Student: This site mixes greasy side chains, charged groups and the backbone of a strand. How does a binder cover the greasy parts while repaying the polar ones for the water they lose? The target is a ribosomal protein L7Ae/L30e/S12e/Gadd45 domain-containing protein from Yanshouia hominis, and the binder is a nanobody, numbered sequentially.

Target: MKGNLLGLLNICRKAGKLKLGFDPAAASLGRDAQLLLFTADVSPKTKARMLQKAEGLPVKALDLTETSDTVYHTIGKRVAVMAVTDKGLAERAAALHSTDAQAVQTDTTNG

Starting nanobody: QVQLVESGGGSVQAGGSLRLSCAASGQTFSLNTMGWFRQAPGKEREGVAALNTWPEFTYYADSVKGRFTVSLDNAKNTVYLQMNSLKPEDTALYYCAATRIFAHGALNPDEYDYWGQGTQVTVSA

Folding the sequences together gives this model.
Amino acid sequence: MKGNLLGLLNICRKAGKLKLGFDPAAASLGRDAQLLLFTADVSPKTKARMLQKAEGLPVKALDLTETSDTVYHTIGKRVAVMAVTDKGLAERAAALHSTDAQAVQTDTTNG
Amino acid sequence: QVQLVESGGGSVQAGGSLRLSCAASGQTFSLNTMGWFRQAPGKEREGVAALNTWPEFTYYADSVKGRFTVSLDNAKNTVYLQMNSLKPEDTALYYCAATRIFAHGALNPDEYDYWGQGTQVTVSA
Repeated sequence: MKGNLLGLLNICRKAGKLKLGFDPAAASLGRDAQLLLFTADVSPKTKARMLQKAEGLPVKALDLTETSDTVYHTIGKRVAVMAVTDKGLAERAAALHSTDAQAVQTDTTNG
Repeated sequence: QVQLVESGGGSVQAGGSLRLSCAASGQTFSLNTMGWFRQAPGKEREGVAALNTWPEFTYYADSVKGRFTVSLDNAKNTVYLQMNSLKPEDTALYYCAATRIFAHGALNPDEYDYWGQGTQVTVSA
């Protein structure tokens, strides 16, 4: 399966399953949020605040390698925090991220 | 708040097997990845094996591929490391670790938030 994580996130947005920005993502916690996403340039304070709000909830989180500028160009809104609110789409996003992390500078010394 | 408790360490002759367990307790719903790390005296901590809990993927250091298997018992919130064909070079203090964030390096210790106290594995020639 050929995958582009930002392309999948745009599909999530068009389906109404992507919360864009801190407040919409936070509002989805404990409700339908399945996966939190942080851009590479998210401030440590902002990331810590969201993770604190997610404490103890059945929601996962990813660090994107893309910045909020790249998100803006693909999705149309400059945000550093997002949430996917569909379980199937969140699972696919996590799978694409895991494959991408394996392909980038992971420790794959002949493994 | 997550606590990790390892068990199953011990002494074994080369070629033998051990099974390590790591019981996770607390707010475990937020964990994405659980991993096993090891540190021999005088060496840096290194990644051994890791497992994403959702979606389920596994990662292995080359030095243990084919010999070690990581697995998860969701009902018990327990991750296991089955270690077969053990070698003296596998001697180390083994740590369980967990993180809430999928990161760019499942075997990179800097990516992990929670750590156990460690369990000693000693493999004699």

Tutor: Take the substitutions step by step. Every structure and binding effect here is computed, not measured.

Student: The starting design has no reliable pose, so Asn52 in CDR2 and Ala106 in CDR3 have no known partners. With N52R and A106P, is binding tighter or looser?

Tutor: Predicted tighter, so this becomes the running best. Arg52 hydrogen-bonds to target His97 and Ser98, and Pro106 rests on target Ala101. Arginine's reach or proline's rigidity could be responsible.

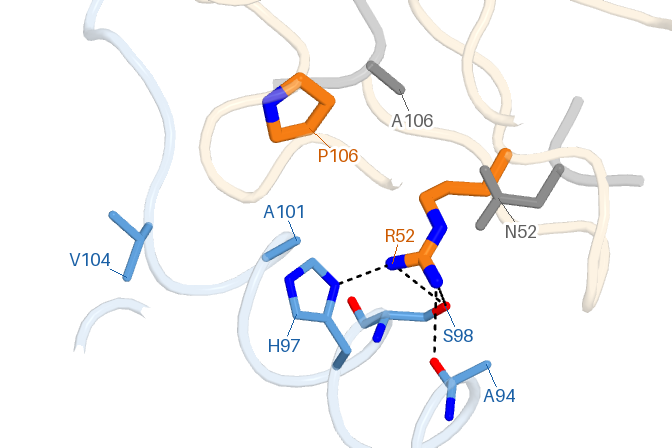
N52R and A106P near target His97, Ser98 and Ala101, with old side chains gray, new ones orange and target residues blue. These views use one predicted model apiece and draw its polar contacts as dashes; the discussion ignores those that don't recur across predictions.

Student: In CDR3, Phe102 lies against target Lys60 and Leu62, bonding backbone to backbone with Ala61. Ala103 grazes target His97 and Ala101. Do F102L and A103T improve or spoil binding?

Tutor: They improve it in the prediction, and both stay. Leu102 keeps the backbone bond and packs against target Ala61 and Leu62, while Thr103 brushes target Asp63. Leucine may fit the strand better, though neither substitution is isolated.

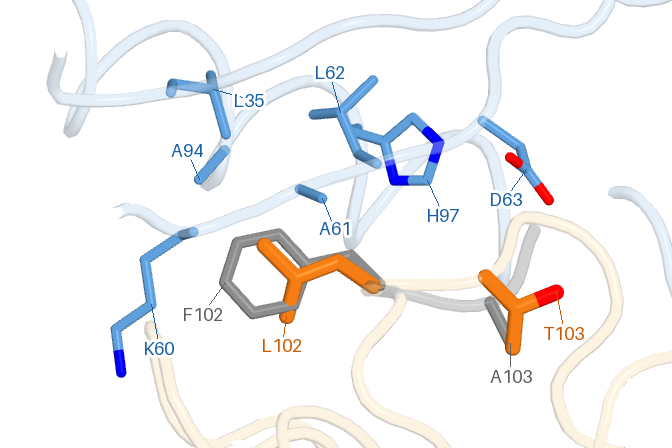
F102L and A103T beside target Ala61, Leu62, Asp63 and His97.

Student: Phe29 in CDR1 touches target Gly56, and His104 in CDR3 touches target Thr65, Asp100 and Val104. Suppose F29Q and H104T are introduced. What happens?

Tutor: Predicted binding weakens greatly, and no reliable pose remains. Losing either ring may remove important packing.

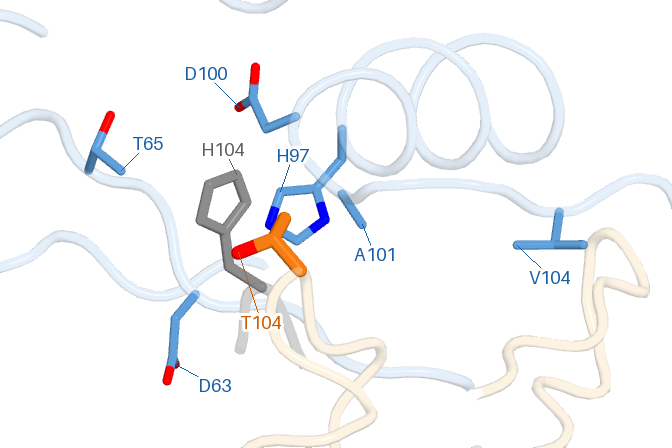
H104T near target Thr65, Asp100 and Val104.

Student: Glu111 in CDR3 sits close to target Asp63. True or false: E111K weakens binding?

Tutor: False. Predicted binding is far stronger, and Lys111 is carried forward. It forms a salt bridge with target Asp63, which also gains a hydrogen bond from binder Thr103. Turning repulsion into attraction probably lets the loop settle.

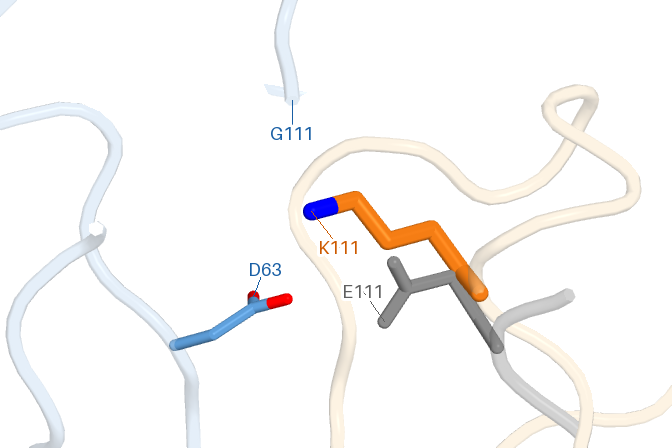
E111K with target Asp63 and Gly111.

Student: Ile101 in CDR3 packs against target Lys47, Leu51, Ala61 and Asp63. Is I101V an improvement or a regression?

Tutor: A predicted regression. Valine touches target Ala61 and Leu62 but misses Leu51, and the Lys111 salt bridge and binder Asn32's hydrogen bond to target Lys60 disappear. A side chain one carbon shorter may shift the whole loop.

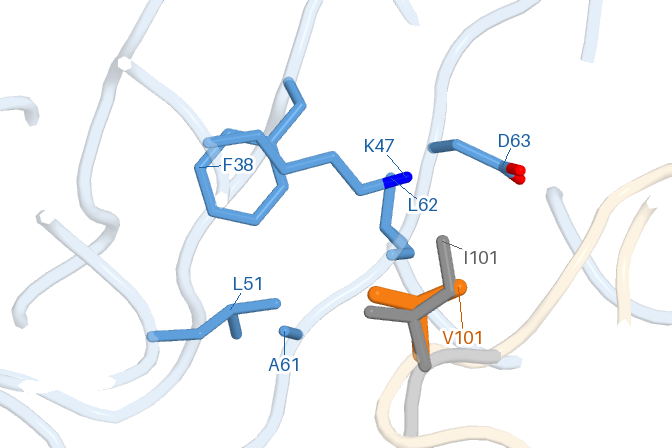
I101V among target Lys47, Leu51, Ala61 and Asp63.

Student: Phe57 in CDR2 rests on target Ser98 and Thr99. Good or bad for binding: F57W?

Tutor: Neither, by prediction, so phenylalanine stays. Tryptophan covers the same residues, and its larger ring apparently adds little on this polar patch.

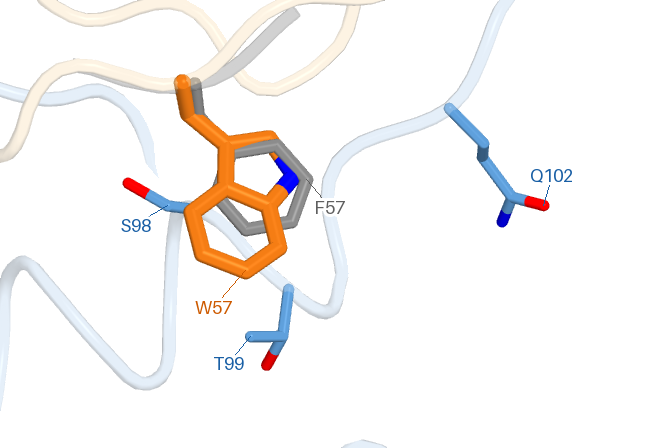
F57W beside target Ser98 and Thr99.

Student: With that same Phe57 on target Ser98 and Thr99, does F57S bind more tightly or loosely than the running best?

Tutor: More tightly in the model, and it is kept. Serine hardly touches target Ser98, but binder Pro55 now packs there. Removing the ring may let CDR2 sit closer.

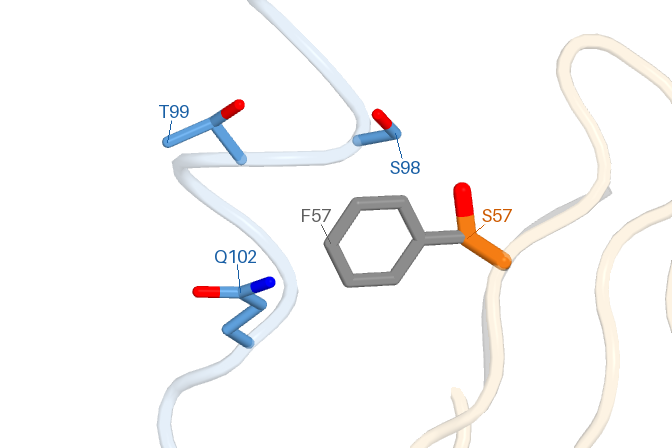
F57S near target Ser98 and Thr99.

Student: Tyr59 in CDR2 hydrogen-bonds to the backbone of target Ser98 and packs against Ala101 and Gln102. Asp110 in CDR3 has no lasting contact. Do Y59M and D110E help or hurt?

Tutor: They hurt predicted binding badly. Met59 touches target Gln102 and Gln105 but has no hydroxyl for the backbone bond. That is a plausible cause, although Glu110, still without a partner, may contribute.

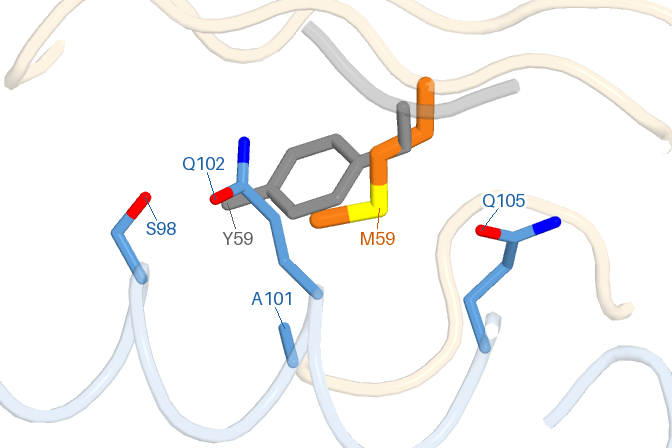
Y59M near target Ser98, Ala101, Gln102 and Gln105.

Student: Arg52 bonds to target His97 and touches Ser98, while Leu102 holds target Ala61 and Leu62. What would R52Y with L102Y do?

Tutor: The computed binding falls sharply, leaving no dependable pose. Either rigid ring might crowd a spot that suits a more flexible chain.

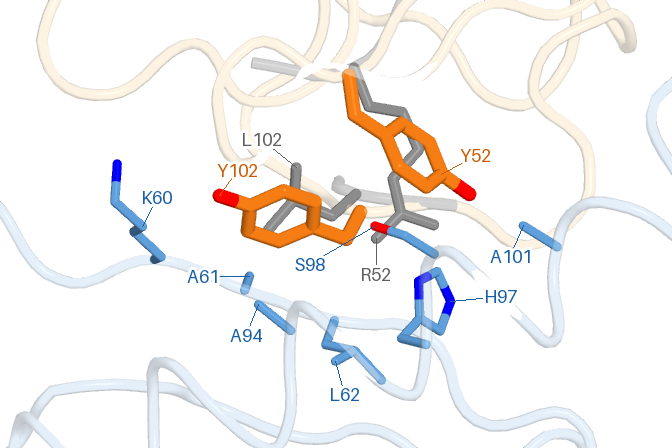
R52Y and L102Y near target Ala61, Leu62, His97 and Ser98.

Student: Ile101 packs against target Leu51, Ala61 and Asp63, and Leu102 against target Leu62. True or false: I101D with L102A weakens binding?

Tutor: True, and severely in the prediction, with no convincing pose. Aspartate would bring negative charge beside target Asp63 and a greasy patch, while alanine offers little packing. Either could matter.

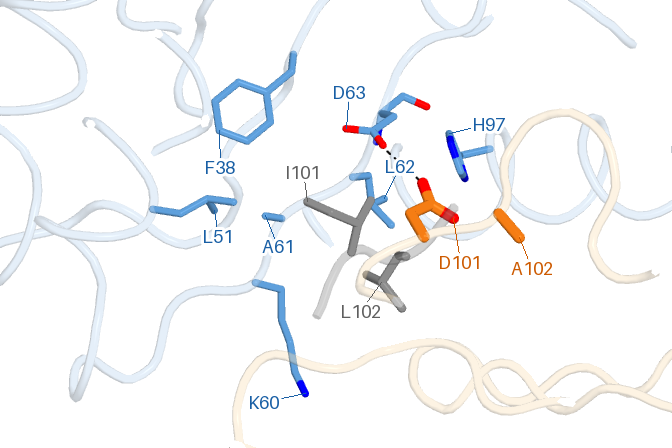
I101D and L102A near target Leu51, Ala61, Leu62 and Asp63.

Student: Take Leu102 alone, with its backbone bond to target Ala61 and packing on Leu62. Is L102S an improvement or a regression?

Tutor: A large predicted regression. Serine retains both contacts, but binder Asn32 loses target Lys60 and binder Pro55 loses target Ser98. Leucine's nonpolar bulk seems to steady the wider interface.

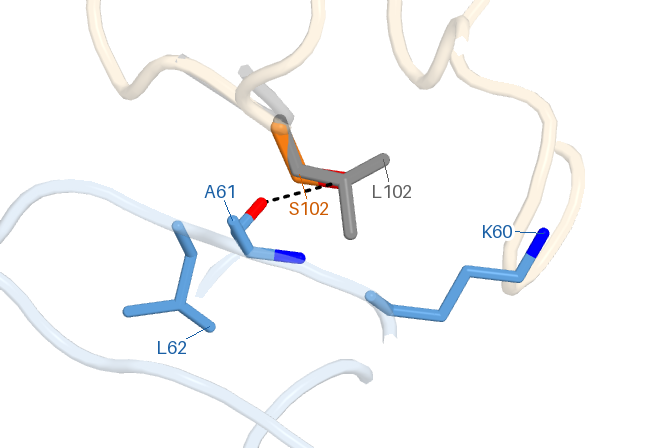
L102S beside target Lys60, Ala61 and Leu62.

Student: His104 bonds through its backbone to target Asp63 and lies against Thr65, His97 and Asp100. Pro106 rests on target Ala101. Good or bad: H104S with P106N?

Tutor: Very bad for predicted binding. Ser104 adds a hydrogen bond to target Asp63 but gives up the ring's packing, and Asn106 only skims target Ala101. The extra bond apparently cannot offset the combined losses.

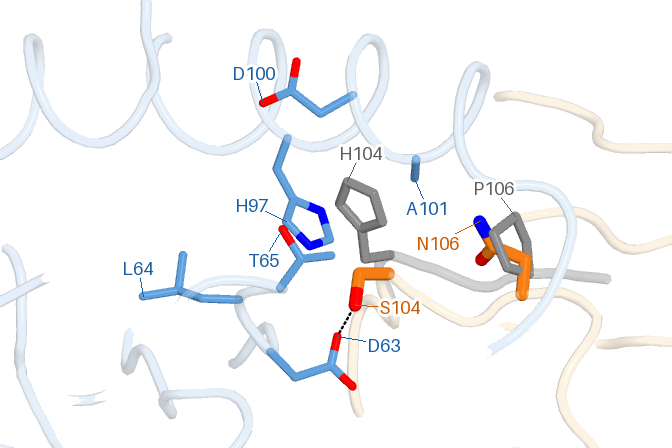
H104S and P106N near target Asp63, Thr65, His97, Asp100 and Ala101.

Student: Thr99 in CDR3 makes no steady contact with the target. Does T99G tighten or loosen binding?

Tutor: It is predicted to loosen it greatly. Glycine makes no steady contact either, so direct contacts don't explain this. It may leave the base of CDR3 too flexible.

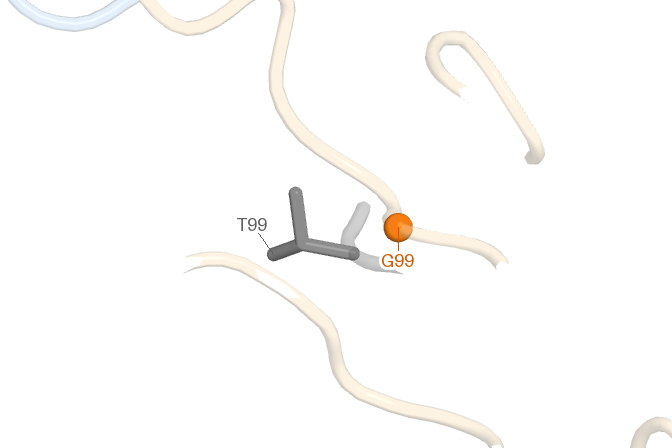
T99G, with no target residue close enough to draw.

Student: His104 still has its backbone bond to target Asp63 and its ring against Thr65, His97 and Asp100. Does H104F improve or spoil binding?

Tutor: It spoils it, the prediction says. Phenylalanine keeps those contacts and adds target Ala101 and Val104, so lost packing is no explanation. Histidine's polar ring may suit these largely polar neighbors better.

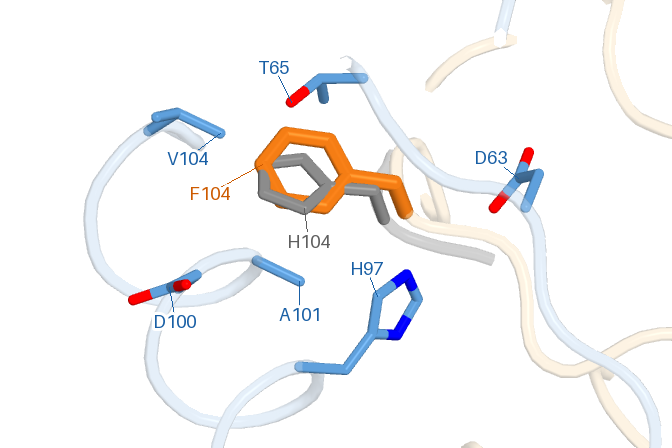
H104F among target Asp63, Thr65, His97, Asp100, Ala101 and Val104.

Student: Tyr59 spans target Ser98, Ala101 and Gln102, whereas Pro109 in CDR3 has no steady partner. Suppose we introduce Y59S and P109L?

Tutor: Binding is expected to weaken greatly. Neither new residue holds the target. Serine has a hydroxyl but probably lacks the reach, and losing proline may also loosen the loop.

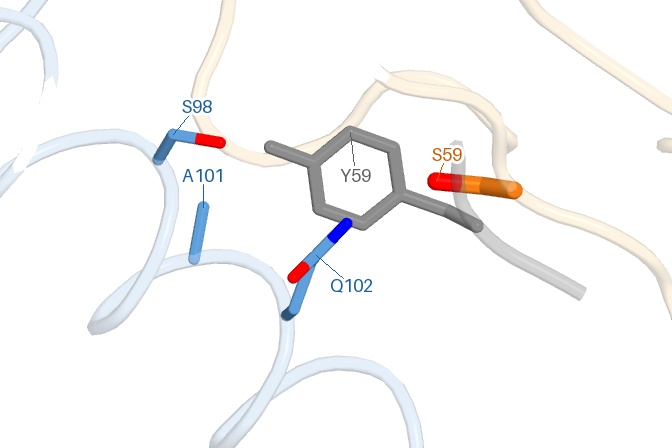
Y59S near target Ser98, Ala101 and Gln102.

Student: Arg52 meets target His97 and Ser98, and Ile101 meets target Leu51, Ala61 and Asp63. True or false: R52N with I101L weakens binding?

Tutor: True, by a wide predicted margin. Asn52 loses the bond to target His97, and Leu101 trades target Leu51 and Asp63 for Phe38, Lys47 and Leu62. Binder Asn32 and Tyr59 also lose their hydrogen bonds, suggesting that shorter reach or different branching shifts the pose.

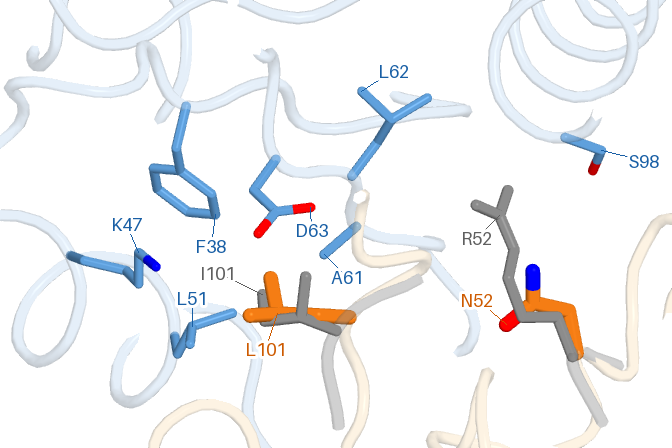
R52N and I101L near target Phe38, Lys47, Leu51, Ala61 and Ser98.

Student: Asn32 in CDR1 hydrogen-bonds to target Lys60, while Pro109 has no lasting contact. Is N32I with P109I an improvement or a regression?

Tutor: A large regression in the model. Ile32 touches target Lys60 but cannot bond through its side chain, Ile109 finds no partner, and binder Tyr59 loses its bond to target Ser98. The missing amide or the missing proline could be to blame.

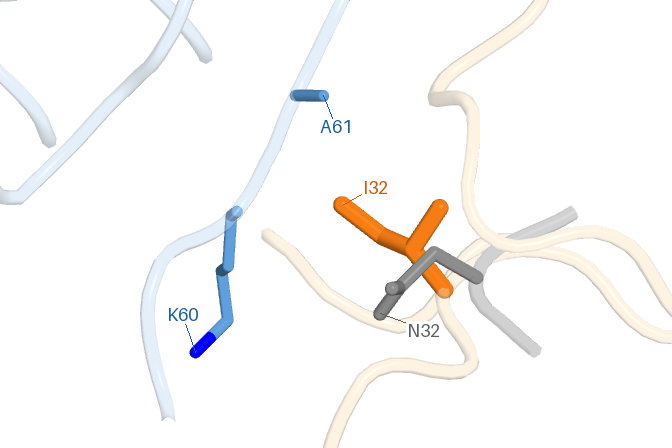
N32I beside target Lys60 and Ala61.

Student: Which design is best overall?

Tutor: The one carrying N52R, F57S, F102L, A103T, A106P and E111K. Its modelled interface is confident, and its predicted binding is far better than the start's.

Final nanobody: QVQLVESGGGSVQAGGSLRLSCAASGQTFSLNTMGWFRQAPGKEREGVAALRTWPESTYYADSVKGRFTVSLDNAKNTVYLQMNSLKPEDTALYYCAATRILTHGPLNPDKYDYWGQGTQVTVSA

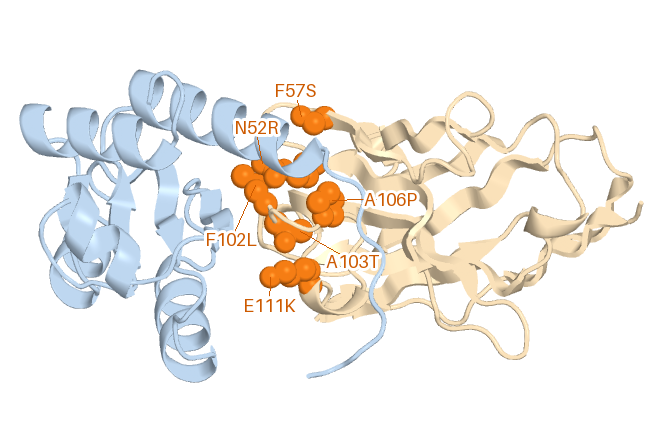
The final complex, with the target pale blue, the binder pale orange and the side chains that differ from the start as orange spheres.

Student: What does this target want from a binder?

Tutor: The predictions favor a CDR3 laid along the target strand from Ala61 to Asp63, with nonpolar Ile101 and Leu102 for packing and a polar ring at binder position 104. Target Asp63 is best met by positive Lys111, with a hydrogen bond from Thr103. Binder Arg100 holds target Leu51, and Asn32 bonds to target Lys60.

Along the target helix from Ala90 to Gln102, the favored design uses long hydrogen-bonding side chains, Arg52 and Tyr59, packing from Trp54, Pro55 and Pro106, and a small serine at 57. Several of these assignments rest only on modelled contacts or paired substitutions.

The predictions argue against negative charge near target Asp63, shrinking binder residues 101 or 102, phenylalanine at 104, and glycine at 99, even though that position makes no steady contact.